# Nanobody variants against a Rhodobacterales globin

The target is a globin domain-containing protein from Rhodobacterales.

Target sequence: MPLEPQQIDLIRESFDVLKKNPNRRSVEFYQAFFARAPEVKGMFREDLEGQGMRFLTTLSLIVGHLDRPEAIDSRLEELGHTHRAMGVTPEQFGPMGEALIEVLENALGEGFTAEARKAWEAGFAEISQFVIAKGGIGAD

Starting nanobody: QLQLVESGGGLVQAGGSLRLSCTASGSAYSMGWFRQGPGKEREFVAVIRWGDGKTYYVDSVKGRFTISRDNAKNTLYLQMNSLKSEDTAVYYCAALPALGAIEPYWGKGTRVTVSS

A model of the two together, with the target as the first chain:
Amino acid sequence: MPLEPQQIDLIRESFDVLKKNPNRRSVEFYQAFFARAPEVKGMFREDLEGQGMRFLTTLSLIVGHLDRPEAIDSRLEELGHTHRAMGVTPEQFGPMGEALIEVLENALGEGFTAEARKAWEAGFAEISQFVIAKGGIGAD
Amino acid sequence: QLQLVESGGGLVQAGGSLRLSCTASGSAYSMGWFRQGPGKEREFVAVIRWGDGKTYYVDSVKGRFTISRDNAKNTLYLQMNSLKSEDTAVYYCAALPALGAIEPYWGKGTRVTVSS
């Protein structure tokens, strides 16, 4: 389901706030994620910022193509195949989305409106469903 | 930058055993083994989730191969028993550093040759 243009604008505007402090937001994201899905906790140590920056880079690619998502279909399919091969299961995507929402709430405070929240929830659900389906995550 | 160094490959007779090791410079969400046989595409062999130790295997190695880890040494193992000629391949260690990363980190590979 494509997002409405207003939803795309809300996502891009709030993501611009995250990009102002990407190292901090990356660390916050994984802390929030580990709290929600302790089974993904690993021995992330001094490189938590670097690993989080890889996630934010992928998110930036997706956000940059929300108005033309088919342009990155092959990249999202590859993401799905890699995650399936590396043991990711569908249950981990919900906690990931919730962690992202928490970071947005912390970064924007009162500026994170209910409409922006709904736009992010819709966008994350759509991308997650695509990645899960095209990557075969949970099949077998 | 996560670095992966494999060792333990070699020549072994069919029916024999071999243990592969992969030392990582840090940890990841999951780590696993892939292999590429002559003229074939790289294929999944086994993976272990680092946080809870859950494992997954390709059907052709179930019961013969065991993936395991040593958290203190950041080392991944693959115990390969009852080896067959079709197991001949270059074996690659792979690490998914975090969820959402498009590409895993790859080691340089270690060659396993199973002779008749």
């Amino acid at each position: 389901m494509p997002l409405e243009p207003q939803q795309i604008d809300l996502i891009r505007e709030s993501f611009d706030v995250l990009k102002k402090n990407p190292n901090r937001r990356s660390v916050e994201f994984y802390q929030a994620f580990f709290a929600r899905a302790p089974e993904v906790k690993g021995m992330f140590r001094e490189d938590l910022e670097g690993q989080g920056m890889r996630f934010l880079t992928t998110l930036s690619l997706i956000v940059g193509h929300l108005d033309r998502p088919e342009a990155i279909d092959s990249r999202l399919e590859e993401l799905g195949h890699t995650h399936r091969a590396m043991g990711v299961t569908p249950e981990q995507f919900g906690p990931m989305g919730e962690a992202l929402i928490e970071v947005l709430e912390n970064a924007l405070g009162e500026g994170f409106t209910a409409e922006a929240r709904k736009a992010w929830e819709a966008g994350f659900a759509e991308i997650s469903q695509f990645v899960i389906a095209k990557g075969g995550i949970g099949a077998d | 930058q996560l670095q992966l160094v494999e060792s333990g490959g070699g020549l072994v007779q069919a029916g024999g055993s071999l243990r592969l090791s992969c030392t990582a410079s840090g940890s990841a969400y999951s780590m696993g083994w892939f292999r590429q046989g002559p003229g074939k595409e790289r294929e999944f062999v086994a993976v272990i989730r680092w946080g809870d130790g859950k494992t997954y295997y390709v059907d052709s190695v179930k019961g013969r191969f065991t993936i395991s880890r040593d958290n203190a040494k950041n080392t991944l193992y693959l115990q390969m028993n009852s080896l067959k000629s079709e197991d001949t391949a270059v074996y690659y260690c792979a690490a998914l550093p975090a969820l959402g990363a498009i590409e895993p980190y790859w080691g340089k590979g270690t060659r396993v040759t199973v002779s008749s």

Every structure and outcome here comes from a computed prediction of the interface, not from measurement.

## Binder position 29

Round 1 swaps binder tyrosine 29 to phenylalanine (numbering runs sequentially along each chain), and the variant ranks worse. Tyr29 rests against target Val40, Val88 and Gln92 and hydrogen-bonds to Gln92. Phenylalanine lacks the hydroxyl, but the variant cannot be placed reliably, so the cause is uncertain.

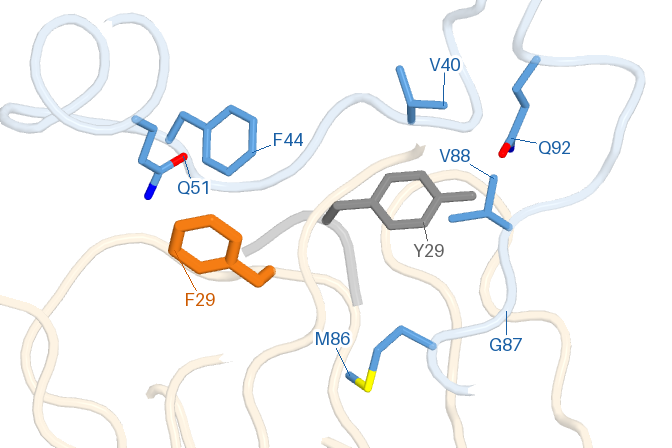
Tyrosine 29 (old side chain, gray) to phenylalanine (new, orange), overlaid on the earlier pose near target Val40, Val88 and Gln92 (blue). These views use one predicted model apiece and draw its polar contacts as dashes; the description keeps to bonds found in a majority of the models.

Round 2 swaps tyrosine 29 to tryptophan, and predicted affinity is lower. The larger ring may crowd the space between target Val40 and Val88, though no dependable pose confirms this.

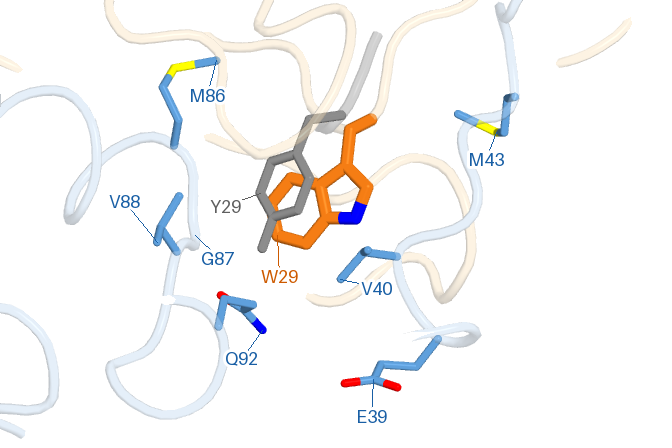
Tyrosine 29 to tryptophan, near target Val40, Val88 and Gln92.

Round 3, tyrosine 29 to glutamate, is predicted to destabilize the complex. The binding geometry is again unresolved, but a charge plausibly suits the two target valines poorly. The starting sequence remains the working design.

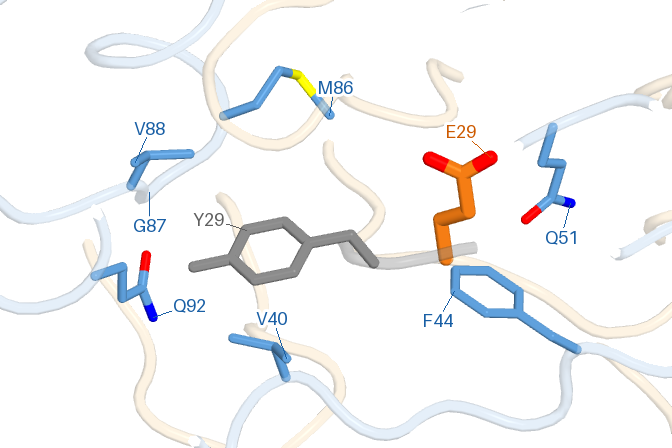
Tyrosine 29 to glutamate, overlaid on the earlier pose beside target Val40 and Val88.

## The third binding loop and the target helices

Round 4 swaps proline 104 to leucine, which ranks better and enters the working design. Pro104 touches only target Thr82, whereas Leu104 also reaches Met86. That hydrophobic contact may outweigh the losses nearby: binder Ala94 leaves Met86, and binder Ile102 gives up target Leu79 and a backbone hydrogen bond to Thr82.

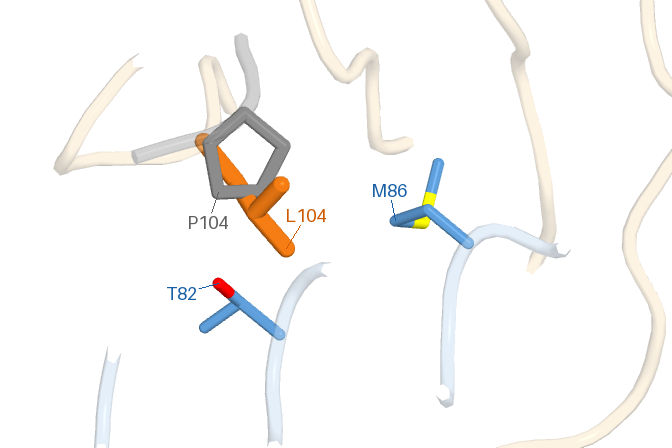
Proline 104 to leucine, with target Thr82 and Met86.

Round 5 swaps leucine 99 to valine. Predicted affinity is higher, and the swap stays. Val99 keeps the contacts with target Phe33, Val88 and Met96, and its backbone makes a hydrogen bond to target Tyr30 that the preceding design lacks. Binder Tyr29 gains a bond to the target Gly87 backbone, and binder Tyr105 meets target Arg54. The shorter side chain may let the loop settle more comfortably.

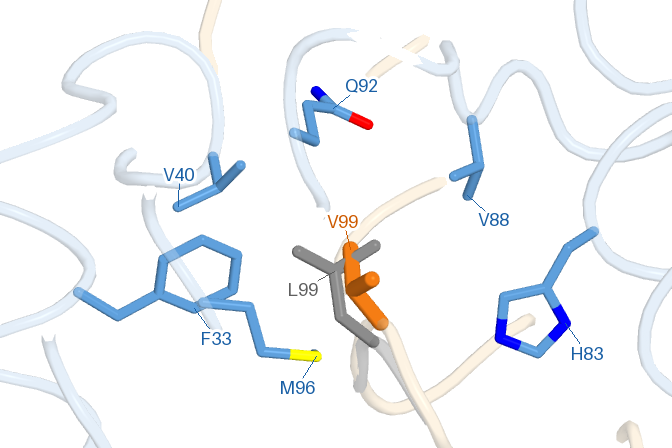
Leucine 99 to valine, among target Phe33, Val88 and Met96.

Round 6 pairs methionine 31 to isoleucine with alanine 98 to serine. The ranking is essentially unchanged, so neither is kept. Both residues at 31 only graze the target. Ser98 hydrogen-bonds to target Tyr30 but drops alanine's contact with Gln51, while binder Ser27 picks up Gln51 and a bond to the target Phe44 backbone. These shifts may cancel.

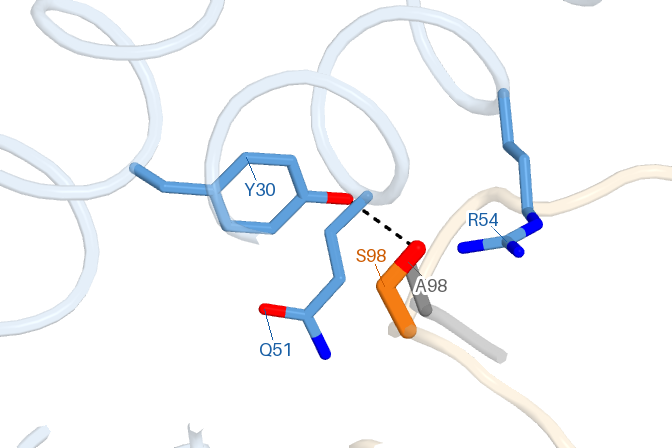
Alanine 98 to serine, with target Tyr30, Gln51 and Arg54.

Round 7 swaps leucine 96 to serine, and predicted affinity is far lower. Leu96 lies against target His83 and Met86, a surface that a small polar side chain probably cannot cover. The variant has no trustworthy pose, and leucine stays.

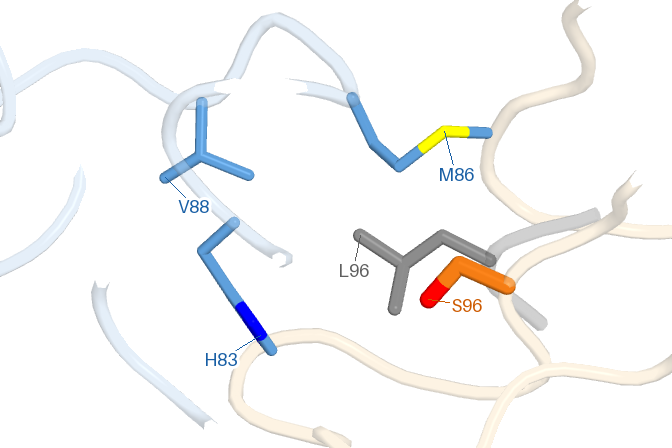
Leucine 96 to serine, overlaid on the earlier pose by target His83 and Met86.

## Around target Gly87

Round 8, tyrosine 56 to phenylalanine, leaves predicted affinity about level and is set aside. Either ring sits against target Gly87, suggesting that the hydroxyl adds little. Binder Ile102 loses target Thr58 at no evident cost.

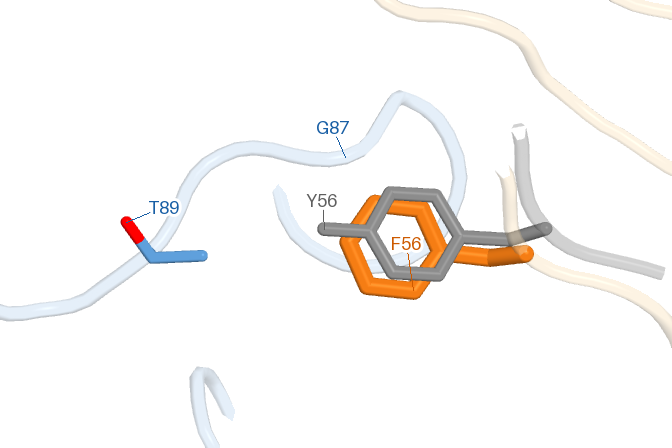
Tyrosine 56 to phenylalanine, beside target Gly87 and Thr89.

Round 9 swaps tyrosine 29 to phenylalanine in the current working design. It is predicted to stabilize the complex and is kept. The ring still meets target Val40, Gly87 and Val88, without the hydrogen bonds to Gly87 and Gln92, and binder Asp52 gains contact with target Glu39. The same swap ranks worse in round 1, before Val99 and Leu104 are present, so its value appears to depend on the surrounding sequence. The contacts do not show why.

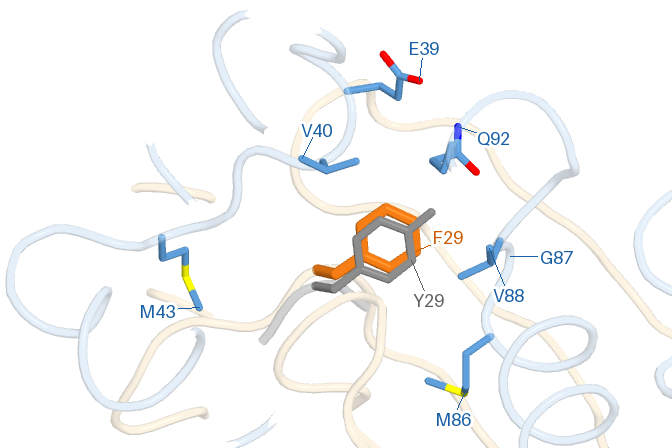
Tyrosine 29 to phenylalanine, with target Val40, Gly87 and Val88.

## The target loop around Met43 and neighboring surfaces

Round 10 combines serine 27 to asparagine with tyrosine 56 to arginine. The pair ranks better, and both carry forward. Asn27 retains serine's hydrogen bonds to the backbone of target Met43 and Phe44, adds one to Gln51, and reaches Gly42 and Asp47. Binder Ala24 and Ala28 also engage Met43.

Arg56 trades the ring contact on target Gly87 for hydrogen bonds to the Arg84 and Ala85 backbone and a salt bridge with Asp140, although it sits near the positive charge of Arg84. Both swaps extend the polar network, and neither can be credited alone.

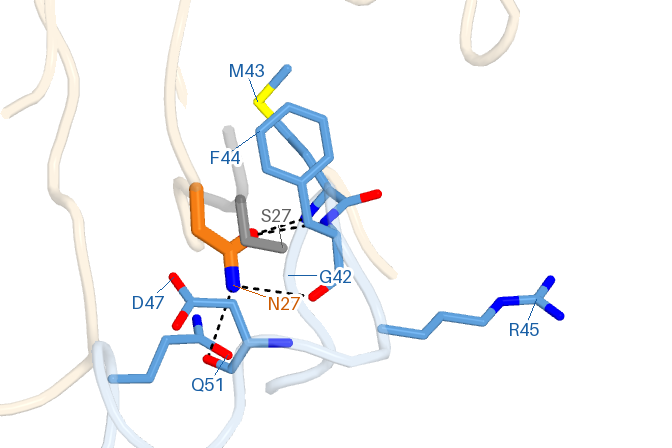
Serine 27 to asparagine, with target Met43, Phe44, Asp47 and Gln51.

Round 11, aspartate 52 to glycine, is predicted to destabilize the complex greatly and is dropped. The contact with target Glu39 disappears, binder Ala24 leaves target Met43, and binder Asn27 loses both bonds to the target backbone. New packing by binder Asn27, Phe29 and Ala98 does not compensate. A glycine between two existing glycines may make this binder loop too flexible.

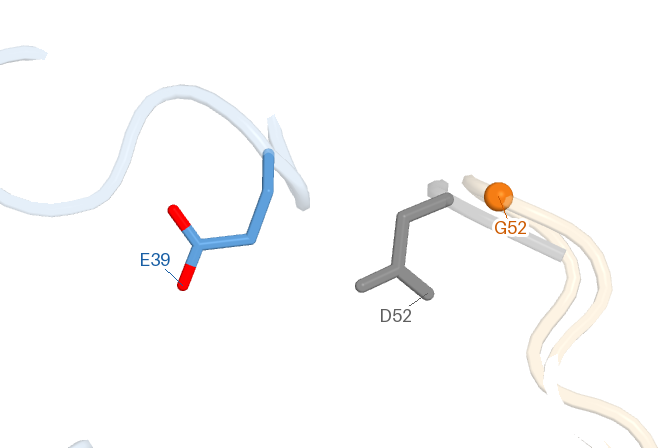
Aspartate 52 to glycine, next to target Glu39.

Round 12 swaps alanine 98 to leucine and ranks worse, so alanine stays. Leucine keeps target Gln51 but exchanges Arg54 for Tyr30. Binder Asn27 loses its contact with target Gly42 and its hydrogen bonds to Met43 and Gln51. Since serine is tolerated in the round 6 pair, bulk beside Gln51 is a plausible problem.

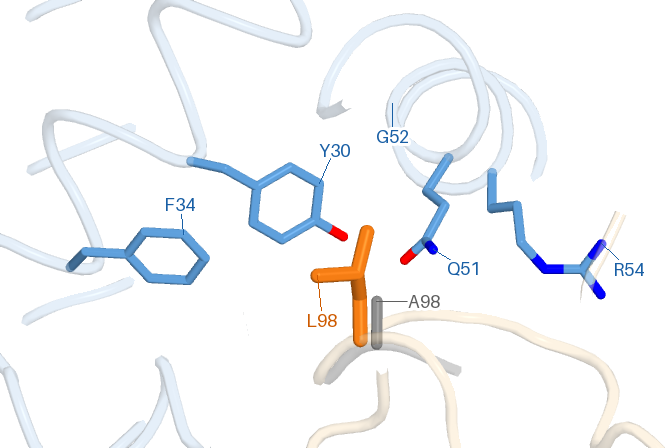
Alanine 98 to leucine, among target Tyr30, Gln51 and Arg54.

Round 13 swaps serine 30 to methionine and glycine 51 to alanine. Predicted affinity is far lower, and both are discarded. In the working design, Ser30 hydrogen-bonds to the target Met86 backbone, and Gly51 pairs backbone to backbone with target Lys41. Larger residues could disrupt either close approach, but no reliable pose emerges and the two effects cannot be separated.

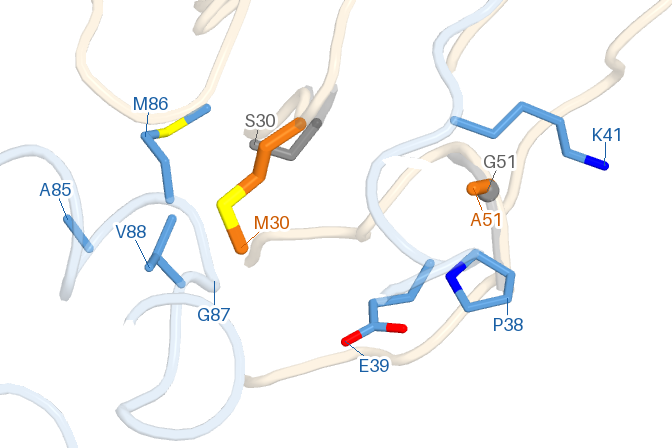
Serine 30 to methionine and glycine 51 to alanine, overlaid on the earlier pose near target Lys41 and Met86.

Round 14 joins asparagine 27 to arginine with glycine 51 to leucine, and ranks worse than the working design. Arg27 lies along target Gly42, Met43 and Phe44 without asparagine's hydrogen bonds. Leu51 touches target Glu39 but lacks the backbone bond to Lys41. Binder Asp52 loses Glu39, and binder Ala24 and Asn74 lose Met43. Trading hydrogen bonds for simple contact may be costly at either site.

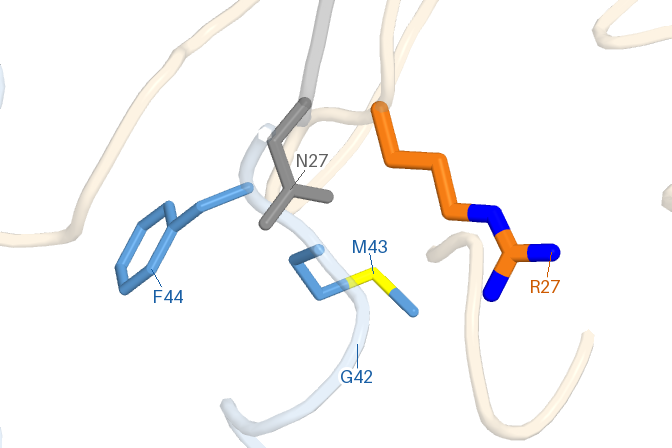
Asparagine 27 to arginine, with the old binder overlaid on the new pose by target Gly42, Met43 and Phe44.

Round 15 swaps arginine 56 to glycine and proline 97 to glutamate. Together they are predicted to destabilize the complex, and neither stays. Glu97 forms a salt bridge with target Arg54 but lacks proline's backbone bond to Gln51. Gly56 holds none of arginine's contacts, and binder Asn27 loses its bonds to the target backbone. The new charge pair apparently cannot offset these losses.

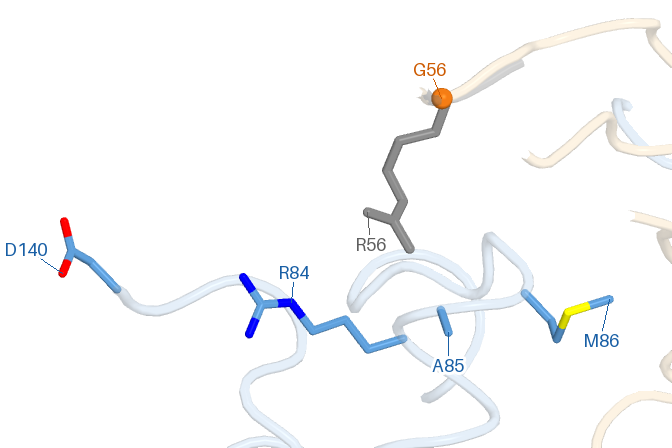
Arginine 56 to glycine, with target Arg84, Ala85 and Asp140.

Round 16 swaps asparagine 27 to lysine, and predicted affinity is lower. Lysine only brushes the target residues that asparagine engages, while binder Ala24, Ala28 and Trp50 all lose target Met43. Like round 14, this suggests that the site suits a compact hydrogen-bonding group better than a long, positive side chain.

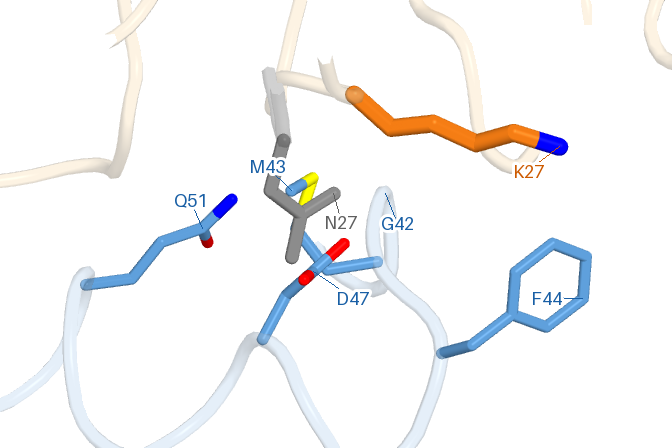
Asparagine 27 to lysine, near target Met43, Phe44, Asp47 and Gln51.

## The whole interface

The best design is the working design from round 10, which ranks far better than the start and has a confidently predicted interface. It carries Asn27, Phe29, Arg56, Val99 and Leu104.

Final sequence: QLQLVESGGGLVQAGGSLRLSCTASGNAFSMGWFRQGPGKEREFVAVIRWGDGKTRYVDSVKGRFTISRDNAKNTLYLQMNSLKSEDTAVYYCAALPAVGAIELYWGKGTRVTVSS

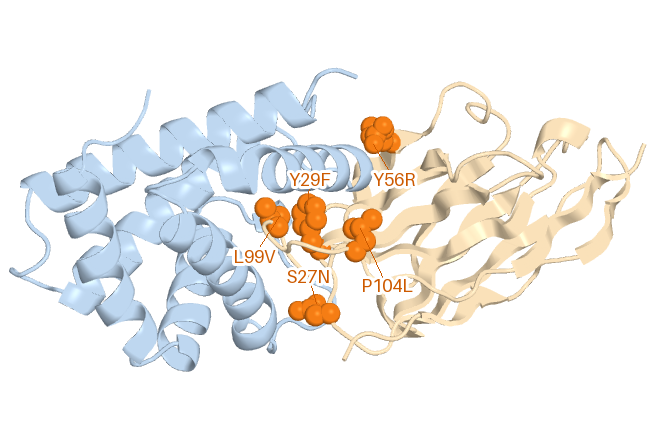
The final complex, with the target pale blue, the binder pale orange and side chains that differ from the start as orange spheres.

The predictions favor a hydrophobic center. Binder Leu96 and Leu104 cover target Met86 and its helix neighbors, and a compact valine at 99 sits among target Phe33, Val88 and Met96. Position 29 favors a single aromatic ring against target Val40 and Val88, with phenylalanine ahead of tyrosine only in the background containing Val99 and Leu104.

Around that center, they favor polar contacts, often to the target's backbone: binder Asn27 along the Met43 loop and Arg56 by target Arg84, Ala85 and Asp140, a gain seen only as a pair. Binder Asp52 is worth keeping, as are Ser30 and Gly51, though the evidence for those two comes from double swaps.

The predictions argue against serine at 96, glycine at 52, leucine at 98, tryptophan or glutamate at 29, and long positive side chains at 27. Several poorer variants also lose Asn27's hydrogen bonds through swaps made elsewhere, so a new contact is best judged alongside what it disturbs.